# Nanobody substitutions against a Myxococcia peptidase A2 domain-containing protein

Target, a peptidase A2 domain-containing protein from Myxococcia: MDRPDEKPVAATVTAFDPSADLIYLVAELSGPLGAQKYRFVLDTACAETLITPESVDKLGYSARHGDSITAVTTALDREPGYRLRVSRFEALGYAVTDFRVHVHDLPEESGIDGLIGLNFLRAFNYEIRSKEGRILVSRA

Starting nanobody, numbered sequentially along the chain: QVQLVESGGGLVQPGGRLRLSCAASGFHFPIYDMQWYRQSPGTERELVAAIKGLIGKTDYGDSVKGRFTISRDNAKTTVYLEMNSLKPEDTATYYCSAKFKDREYWGRGTQVTVSS

Predicted starting complex, target first:
């Protein structure tokens, strides 16, 4: 029995500039001082979601909210910064509460505040329509 | 645990081609500048090619321009060196490195020998 059914429509659609070198997205994060929108790059090659110290500072977070000090004892020359859980992280039409991010510098010339990594993306099925500049996301 | 593992080296005749790969893990690969260096016994380590994180601007040592091409695949966390028109003076151990600000990681290297 081989009847192809029409694929279900994705739950959300997010636009991006199809002519840009990277996929730039807006993410909204929440903290003690409220919510802020940030410019992120979608990056399936990072295991973690990164955000700059300046960005989380605007939300009212600091290194004292961090929870990853014990990981430093085995890799002193590893990635700098600290990890924390933001109260809400929203991107691609979905929001996650108590979401872990790595507070880390980014290249100065990048013009972005963070990278959306696999710890966010693993919860979703997504399709990138490069010619249309659209990302379709559905909950897996 | 940061790892950089080079592969693709070997023995090749003058005028031949090789493709080196460097598989990376344990760091935020897309933001790191990636480089290939080479070193022959008794010489200083020499920059061969570099590719910047994110946008991917490339740069090359004068002796390899037009013959070698660096590239990266962020989805596979891998950097490549396509080597064409190989010469005996390209014989060296080739090292992959990753750099971001004051951080620098190195692979163990892969041997390339160009000889008849």
């Amino acid at each position: 029995m081989d009847r192809p059914d029409e694929k279900p429509v994705a739950a959300t659609v997010t636009a991006f500039d199809p002519s840009a070198d990277l996929i730039y997205l807006v993410a909204e994060l929440s903290g003690p001082l409220g919510a802020q929108k940030y410019r992120f790059v979608l990056d399936t090659a990072c295991a973690e979601t990164l955000i700059t110290p300046e960005s989380v500072d605007k939300l009212g977070y600091s290194a004292r909210h961090g929870d990853s000090i014990t990981a430093v004892t085995t890799a002193l020359d590893r990635e700098p910064g600290y990890r924390l859980r933001v109260s809400r992280f929203e991107a691609l039409g979905y929001a996650v509460t108590d979401f872990r991010v790595h507070v880390h510098d980014l290249p100065e010339e990048s013009g972005i505040d963070g990278l959306i990594g696999l710890n966010f993306l693993r919860a979703f099925n997504y399709e990138i329509r490069s010619k249309e500049g659209r990302i379709l996301v559905s909950r897996a | 645990q940061v790892q950089l593992v080079e592969s693709g080296g070997g023995l090749v005749q003058p005028g031949g081609r090789l493709r080196l790969s460097c598989a990376a893990s344990g760091f935020h690969f897309p933001i790191y500048d990636m480089q290939w260096y080479r070193q022959s016994p008794g010489t200083e380590r020499e920059l061969v090619a570099a590719i910047k994180g994110l946008i991917g601007k490339t740069d090359y040592g004068d002796s390899v321009k037009g013959r070698f091409t660096i590239s990266r695949d962020n989805a596979k966390t891998t950097v490549y060196l396509e080597m064409n028109s190989l010469k005996p003076e390209d014989t060296a151990t080739y090292y992959c490195s990753a750099k971001f600000k004051d951080r620098e990681y190195w692979g163990r290297g892969t041997q390339v020998t160009v000889s008849s």

All structures and all effects of substitutions are inferred from computer modelling, not measured.

## Mutant 1: P30L

The starting design is the first template. P30L replaces a CDR1 proline that rests against target D43.

Predicted affinity rises sharply, and this mutant becomes the template. L30 keeps the D43 contact and reaches target L115, so the longer side chain probably buries more hydrophobic surface. Around target E79, binder F27 gains a contact and binder Y105 a hydrogen bond, while binder H28 loses a backbone hydrogen bond.

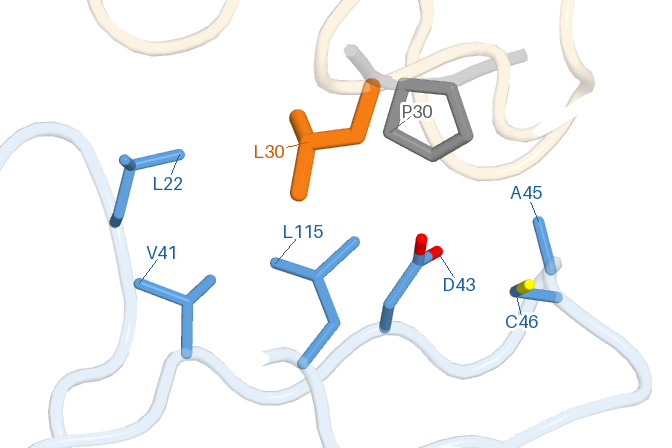
P30L near target D43 and L115, with the old side chain gray, the new one orange and target residues blue. These views use one predicted model apiece and draw its polar contacts as dashes; only those that persist from model to model count as bonds in the text.

## Mutant 2: F27Y and R103H

F27Y adds a hydroxyl to a CDR1 ring lying against target E79. R103H shortens a CDR3 residue that touches target P80.

Predicted affinity falls, so the template stays. Both new residues keep those contacts, but binder Y105 loses its hydrogen bond to E79, and binder H28 trades target H104 for E48. Giving up arginine's charge near an acidic surface may hurt, though the two effects cannot be separated.

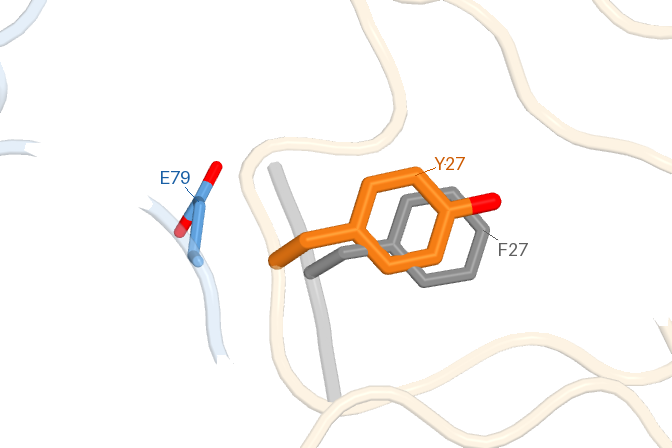
F27Y beside target E79.

## Mutant 3: H28R

Binder H28, in CDR1, sits against target C46, L50 and H104 and hydrogen-bonds to target H102. H28R puts a long, positive side chain there.

The result is lower predicted affinity, and histidine is retained. R28 still bonds to H102 and adds a salt bridge and a hydrogen bond to the backbone of target E48. However, it approaches the positive target R83, and binder F27, I31 and Y32 each lose a contact. Repulsion and disturbed loop packing plausibly outweigh the new bonds.

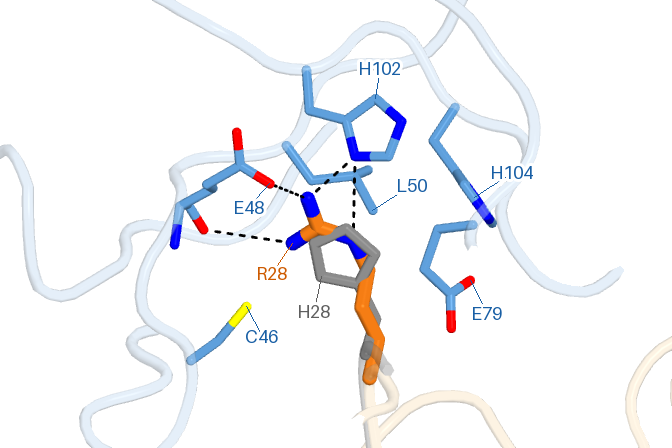
H28R among target C46, E48, L50, H102 and H104.

## Mutant 4: G26L and I55V

G26L adds a side chain where a CDR1 glycine only grazes target E79. I55V trims a CDR2 residue that contacts target L22.

Predicted affinity increases, and both substitutions enter the template. L26 has no lasting target contact, and V55 only brushes target D21, L22 and Y24. Binder H28 exchanges target H104 for E48, while binder I31 and Y32 loosen from target L106 and E79, respectively. These contacts do not explain the gain, and neither substitution can be credited alone.

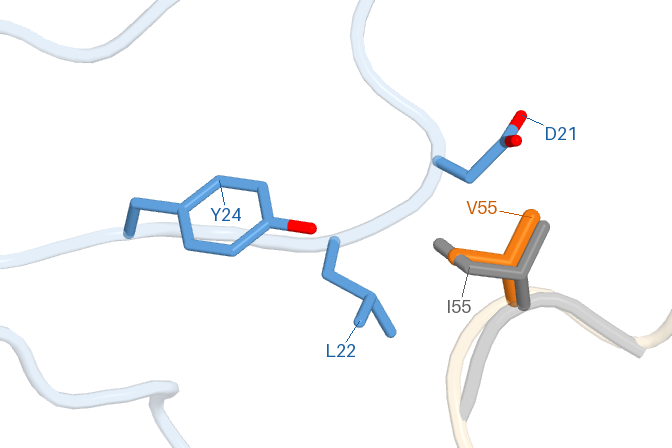
I55V near target D21, L22 and Y24.

## Mutant 5: H28D and Y32G

H28D places an acid where histidine meets target C46, E48, L50 and H102. Y32G removes a CDR1 ring that lightly touches target E79.

Predicted affinity falls steeply, and the pair is dropped. The model cannot place this mutant reliably on the target. Aspartate may be repelled by target E48, and glycine may leave the loop too flexible, but their shares of the loss are unknown.

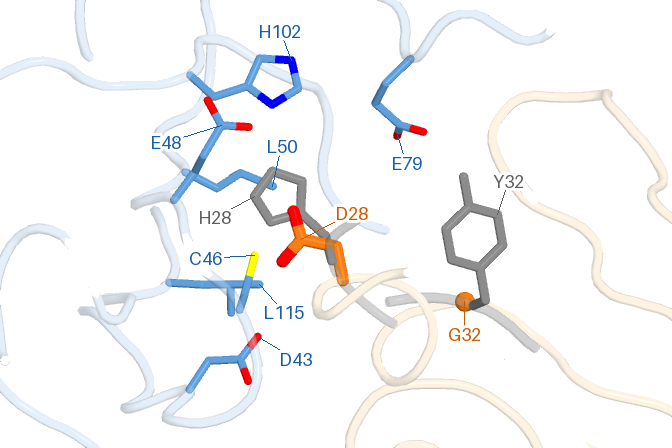
H28D and Y32G overlaid on the template's pose, near target C46, E48, L50, E79 and H102.

## Mutant 6: I31T and Y32F

I31T makes a CDR1 residue against target P107 smaller and more polar. Y32F takes the hydroxyl off the tyrosine at the edge of target E79.

Predicted affinity is much lower, leaving the template unchanged. T31 still meets P107, but F32 has no stable contact, and binder R103 loses a hydrogen bond to target H104. Weaker hydrophobic packing at 31 or the missing hydrogen-bond donor at 32 could be responsible.

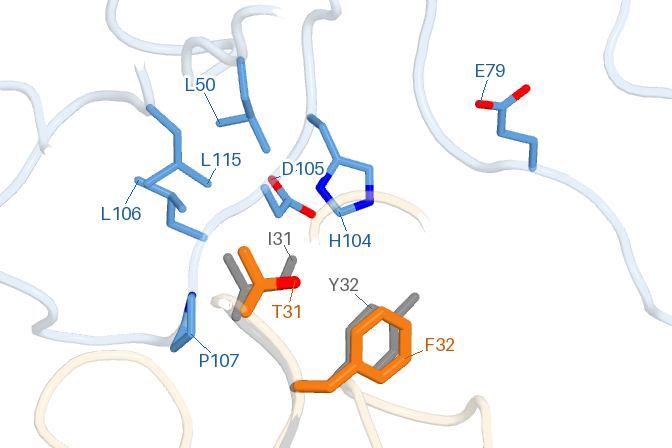
I31T and Y32F with target E79, L106 and P107.

## Mutant 7: L54W

L54W enlarges a CDR2 leucine nestled among target L22, P107, S110 and I112.

A large decrease in predicted affinity follows, so leucine stays. W54 loses P107, although it reaches target L115 and hydrogen-bonds to the backbone of S110. Binder H28 also picks up L115. The added contacts do not account for the loss; the indole may be too bulky to sit comfortably in this mostly hydrophobic patch.

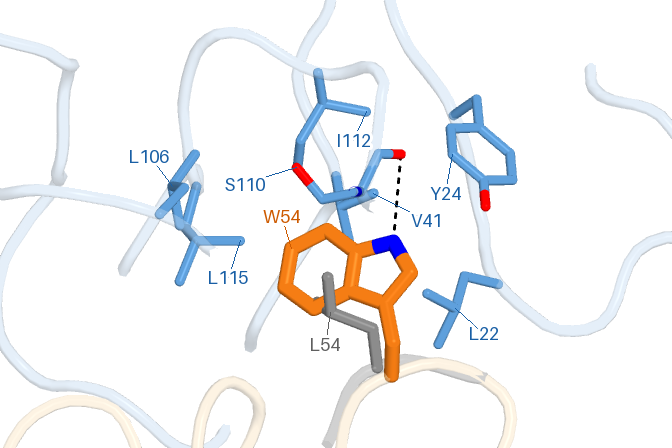
L54W among target L22, S110, I112 and L115.

## Mutant 8: L30Y

L30Y puts an aromatic ring in place of the binder leucine that contacts target D43.

Predicted affinity decreases greatly, and L30 is kept. No dependable binding arrangement emerges. Since leucine outperforms both proline and tyrosine, the site seems to have room for a medium aliphatic side chain but not a long, rigid one with a polar tip.

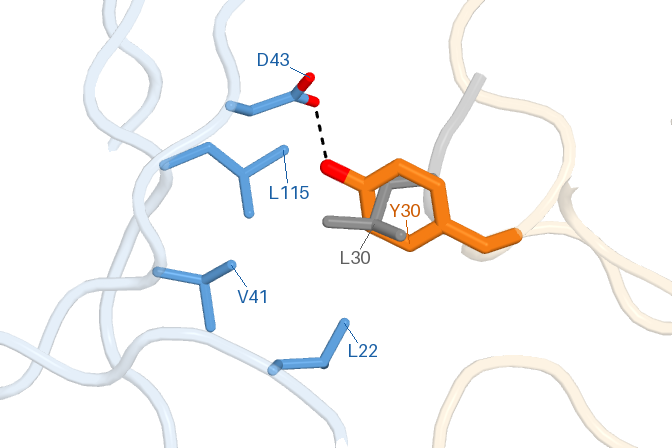
L30Y near target L22, V41, D43 and L115.

## Mutant 9: H28L

H28L makes binder position 28 purely hydrophobic, removing the ring that touches target C46, E48 and L50 and bonds to target H102.

Predicted affinity is lower, and the template stands. L28 contacts only target L50 and H104 and cannot make the side-chain hydrogen bond to H102. Binder R103 also loses its bond to H104. Hydrophobic bulk alone appears insufficient in this partly polar site.

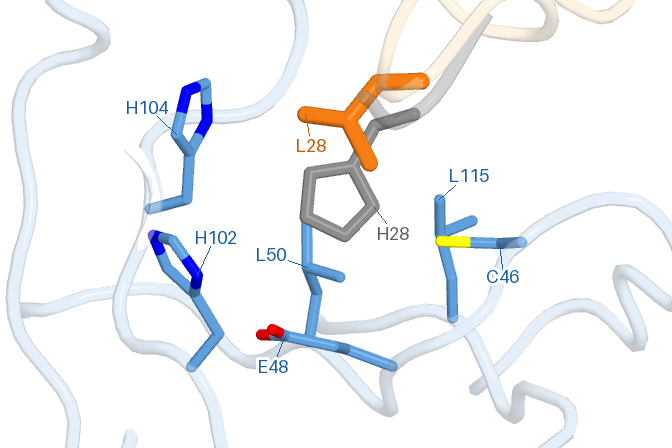
H28L among target C46, E48, L50, H102 and H104.

## Mutant 10: Y32D

Y32D swaps the binder tyrosine that skims target E79 for a short acid.

Predicted affinity falls a long way, and Y32 remains. The mutant's position on the target becomes uncertain. Repulsion from E79 is a likely contributor. The glycine and phenylalanine mutants also fare badly, albeit with second substitutions, which suggests that tyrosine matters more than its light contact implies.

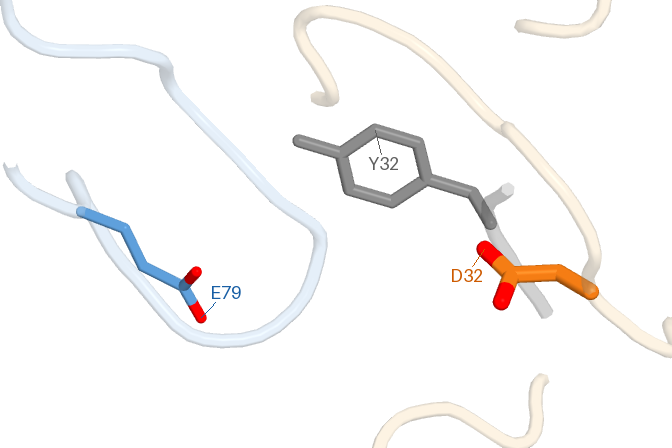
Y32D beside target E79.

## Mutant 11: H28N

H28N substitutes a small amide for the binder histidine held against target C46, E48 and L50 and bonded to target H102.

Predicted affinity decreases, so H28 is kept. N28 makes only faint contact with target C46, L50 and H104, and the H102 bond disappears, as does the bond from binder R103 to H104. Among the residues tried here, histidine seems best at combining compact packing with hydrogen bonding.

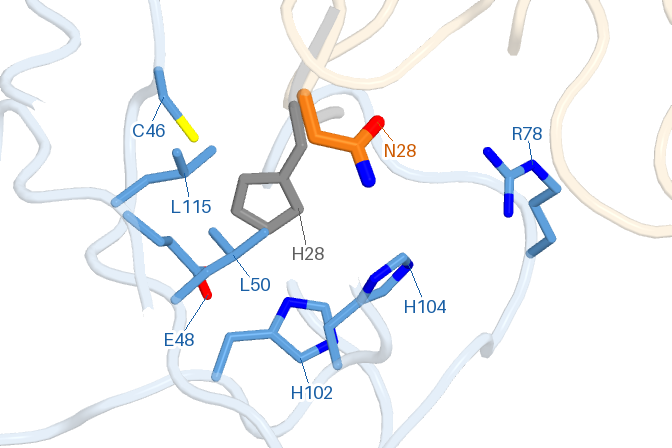
H28N near target C46, L50, H102 and H104.

## Mutant 12: I31V and R103I

I31V shortens the binder residue on target P107. R103I removes an arginine that, in this template, forms a salt bridge with target E79, touches P80 and hydrogen-bonds to H104.

The pair gives lower predicted affinity and is not carried forward. V31 and I103 keep P107 and P80, respectively, and binder H28 gains H104, but both polar interactions at 103 vanish. Their loss is the likelier cause, although valine is not tested alone.

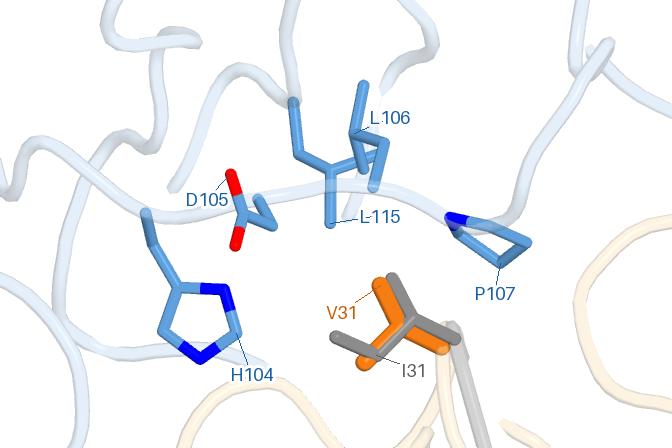
I31V near target L106 and P107.

## Mutant 13: F27L

F27L exchanges the binder ring lying against target E79 for a branched aliphatic side chain.

Predicted affinity rises, making this mutant the template. L27 retains E79 and adds target C46 and E48, both also contacted by binder H28. The smaller, more flexible leucine probably settles against this loop surface better than an aromatic ring does.

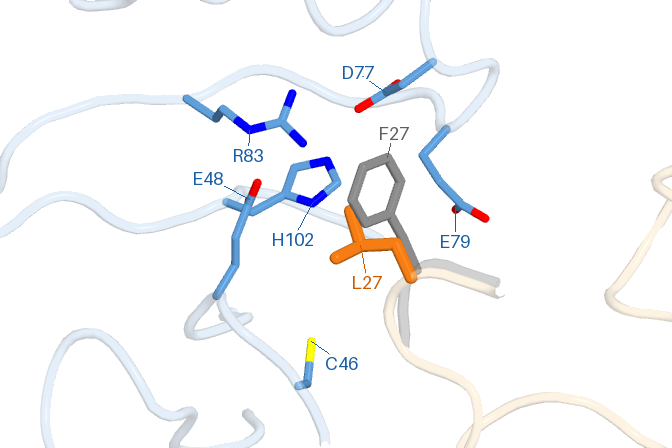
F27L among target C46, E48 and E79.

## Mutant 14: F100G

Binder F100, in CDR3, covers the target loop formed by H104, D105, L106 and P107. F100G removes its side chain.

Predicted affinity falls, and phenylalanine is retained. G100 holds no persistent contact, binder L30 loses target L115, and binder R103 leaves target P80. Binder L27, H28 and I31 gain interactions, but these apparently cannot replace the surface the ring buries.

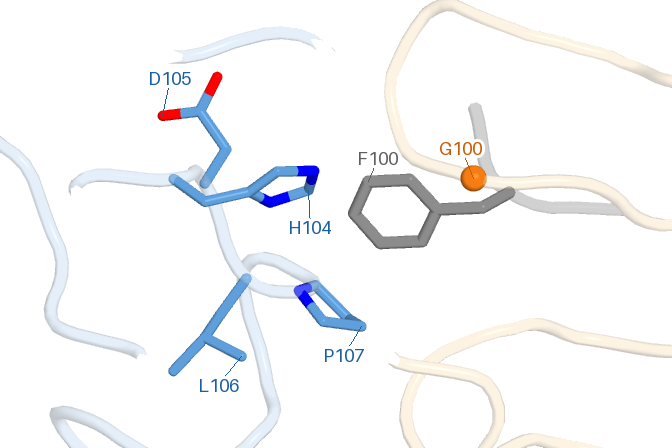
F100G beside target H104, D105, L106 and P107.

## Mutant 15: F100I

F100I puts a branched hydrophobic residue in place of the same binder ring spanning target H104 to P107.

Predicted affinity is lower, so the template is unchanged. I100 just brushes H104, D105 and P107. Binder H28 and I31 add contacts, while binder L30 loses target L115 and binder L54 loses P107. Together with the glycine result, this suggests that the loop favors a broad, flat side chain.

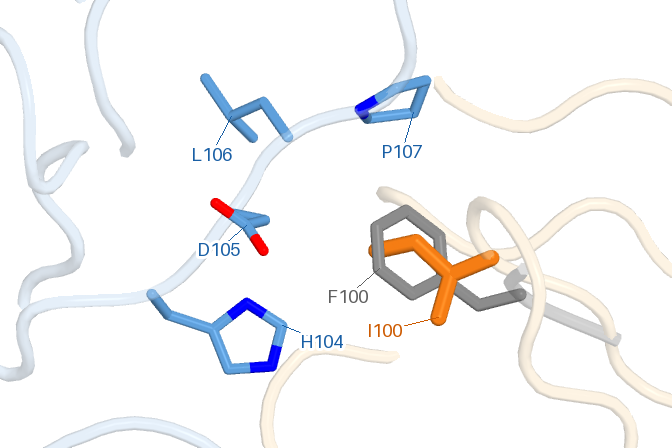
F100I next to target H104, D105, L106 and P107.

## The best design and what the target favors

Mutant 13 is best overall, carrying G26L, F27L, P30L and I55V. Its predicted affinity is much higher than the starting design's, and its interface is modelled with confidence.

Final sequence: QVQLVESGGGLVQPGGRLRLSCAASLLHFLIYDMQWYRQSPGTERELVAAIKGLVGKTDYGDSVKGRFTISRDNAKTTVYLEMNSLKPEDTATYYCSAKFKDREYWGRGTQVTVSS

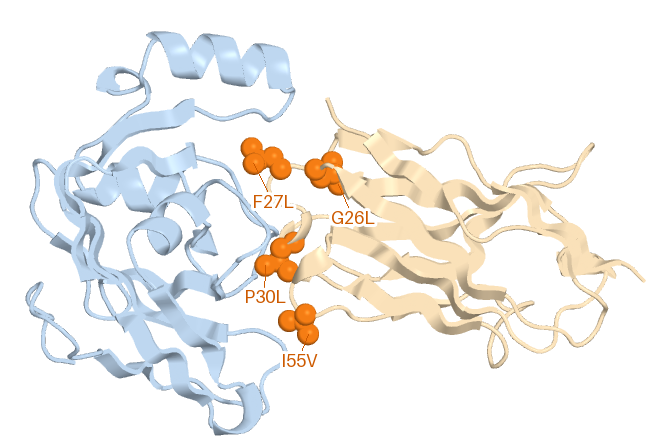
The whole final complex, with the target pale blue, the binder pale orange and side chains that differ from the start as orange spheres.

The predictions favor medium aliphatic side chains at several binder positions: L27 against target C46, E48 and E79, L30 against target D43 and L115, and L54 against target L22, P107 and I112. Binder I31 also meets P107, and binder F100 supplies an aromatic face for the target's H104 to P107 loop. L26 and V55 help as a pair, for unclear reasons.

The favored polar contacts are specific. Binder H28 fits beside target C46, E48 and L50 while bonding to H102. Target E79 takes a hydrogen bond from binder Y32 and a salt bridge from binder R103, which also bonds to target H104. Binder K101, never varied, pairs with target D105.

The predictions argue against large aromatics at binder positions 30 and 54, an acid at 32, replacing H28 and shrinking F100. Losing I31 or R103 also looks unfavorable, though only double mutants support this. Extra bonds alone, as with R28 and W54, do not ensure higher predicted affinity.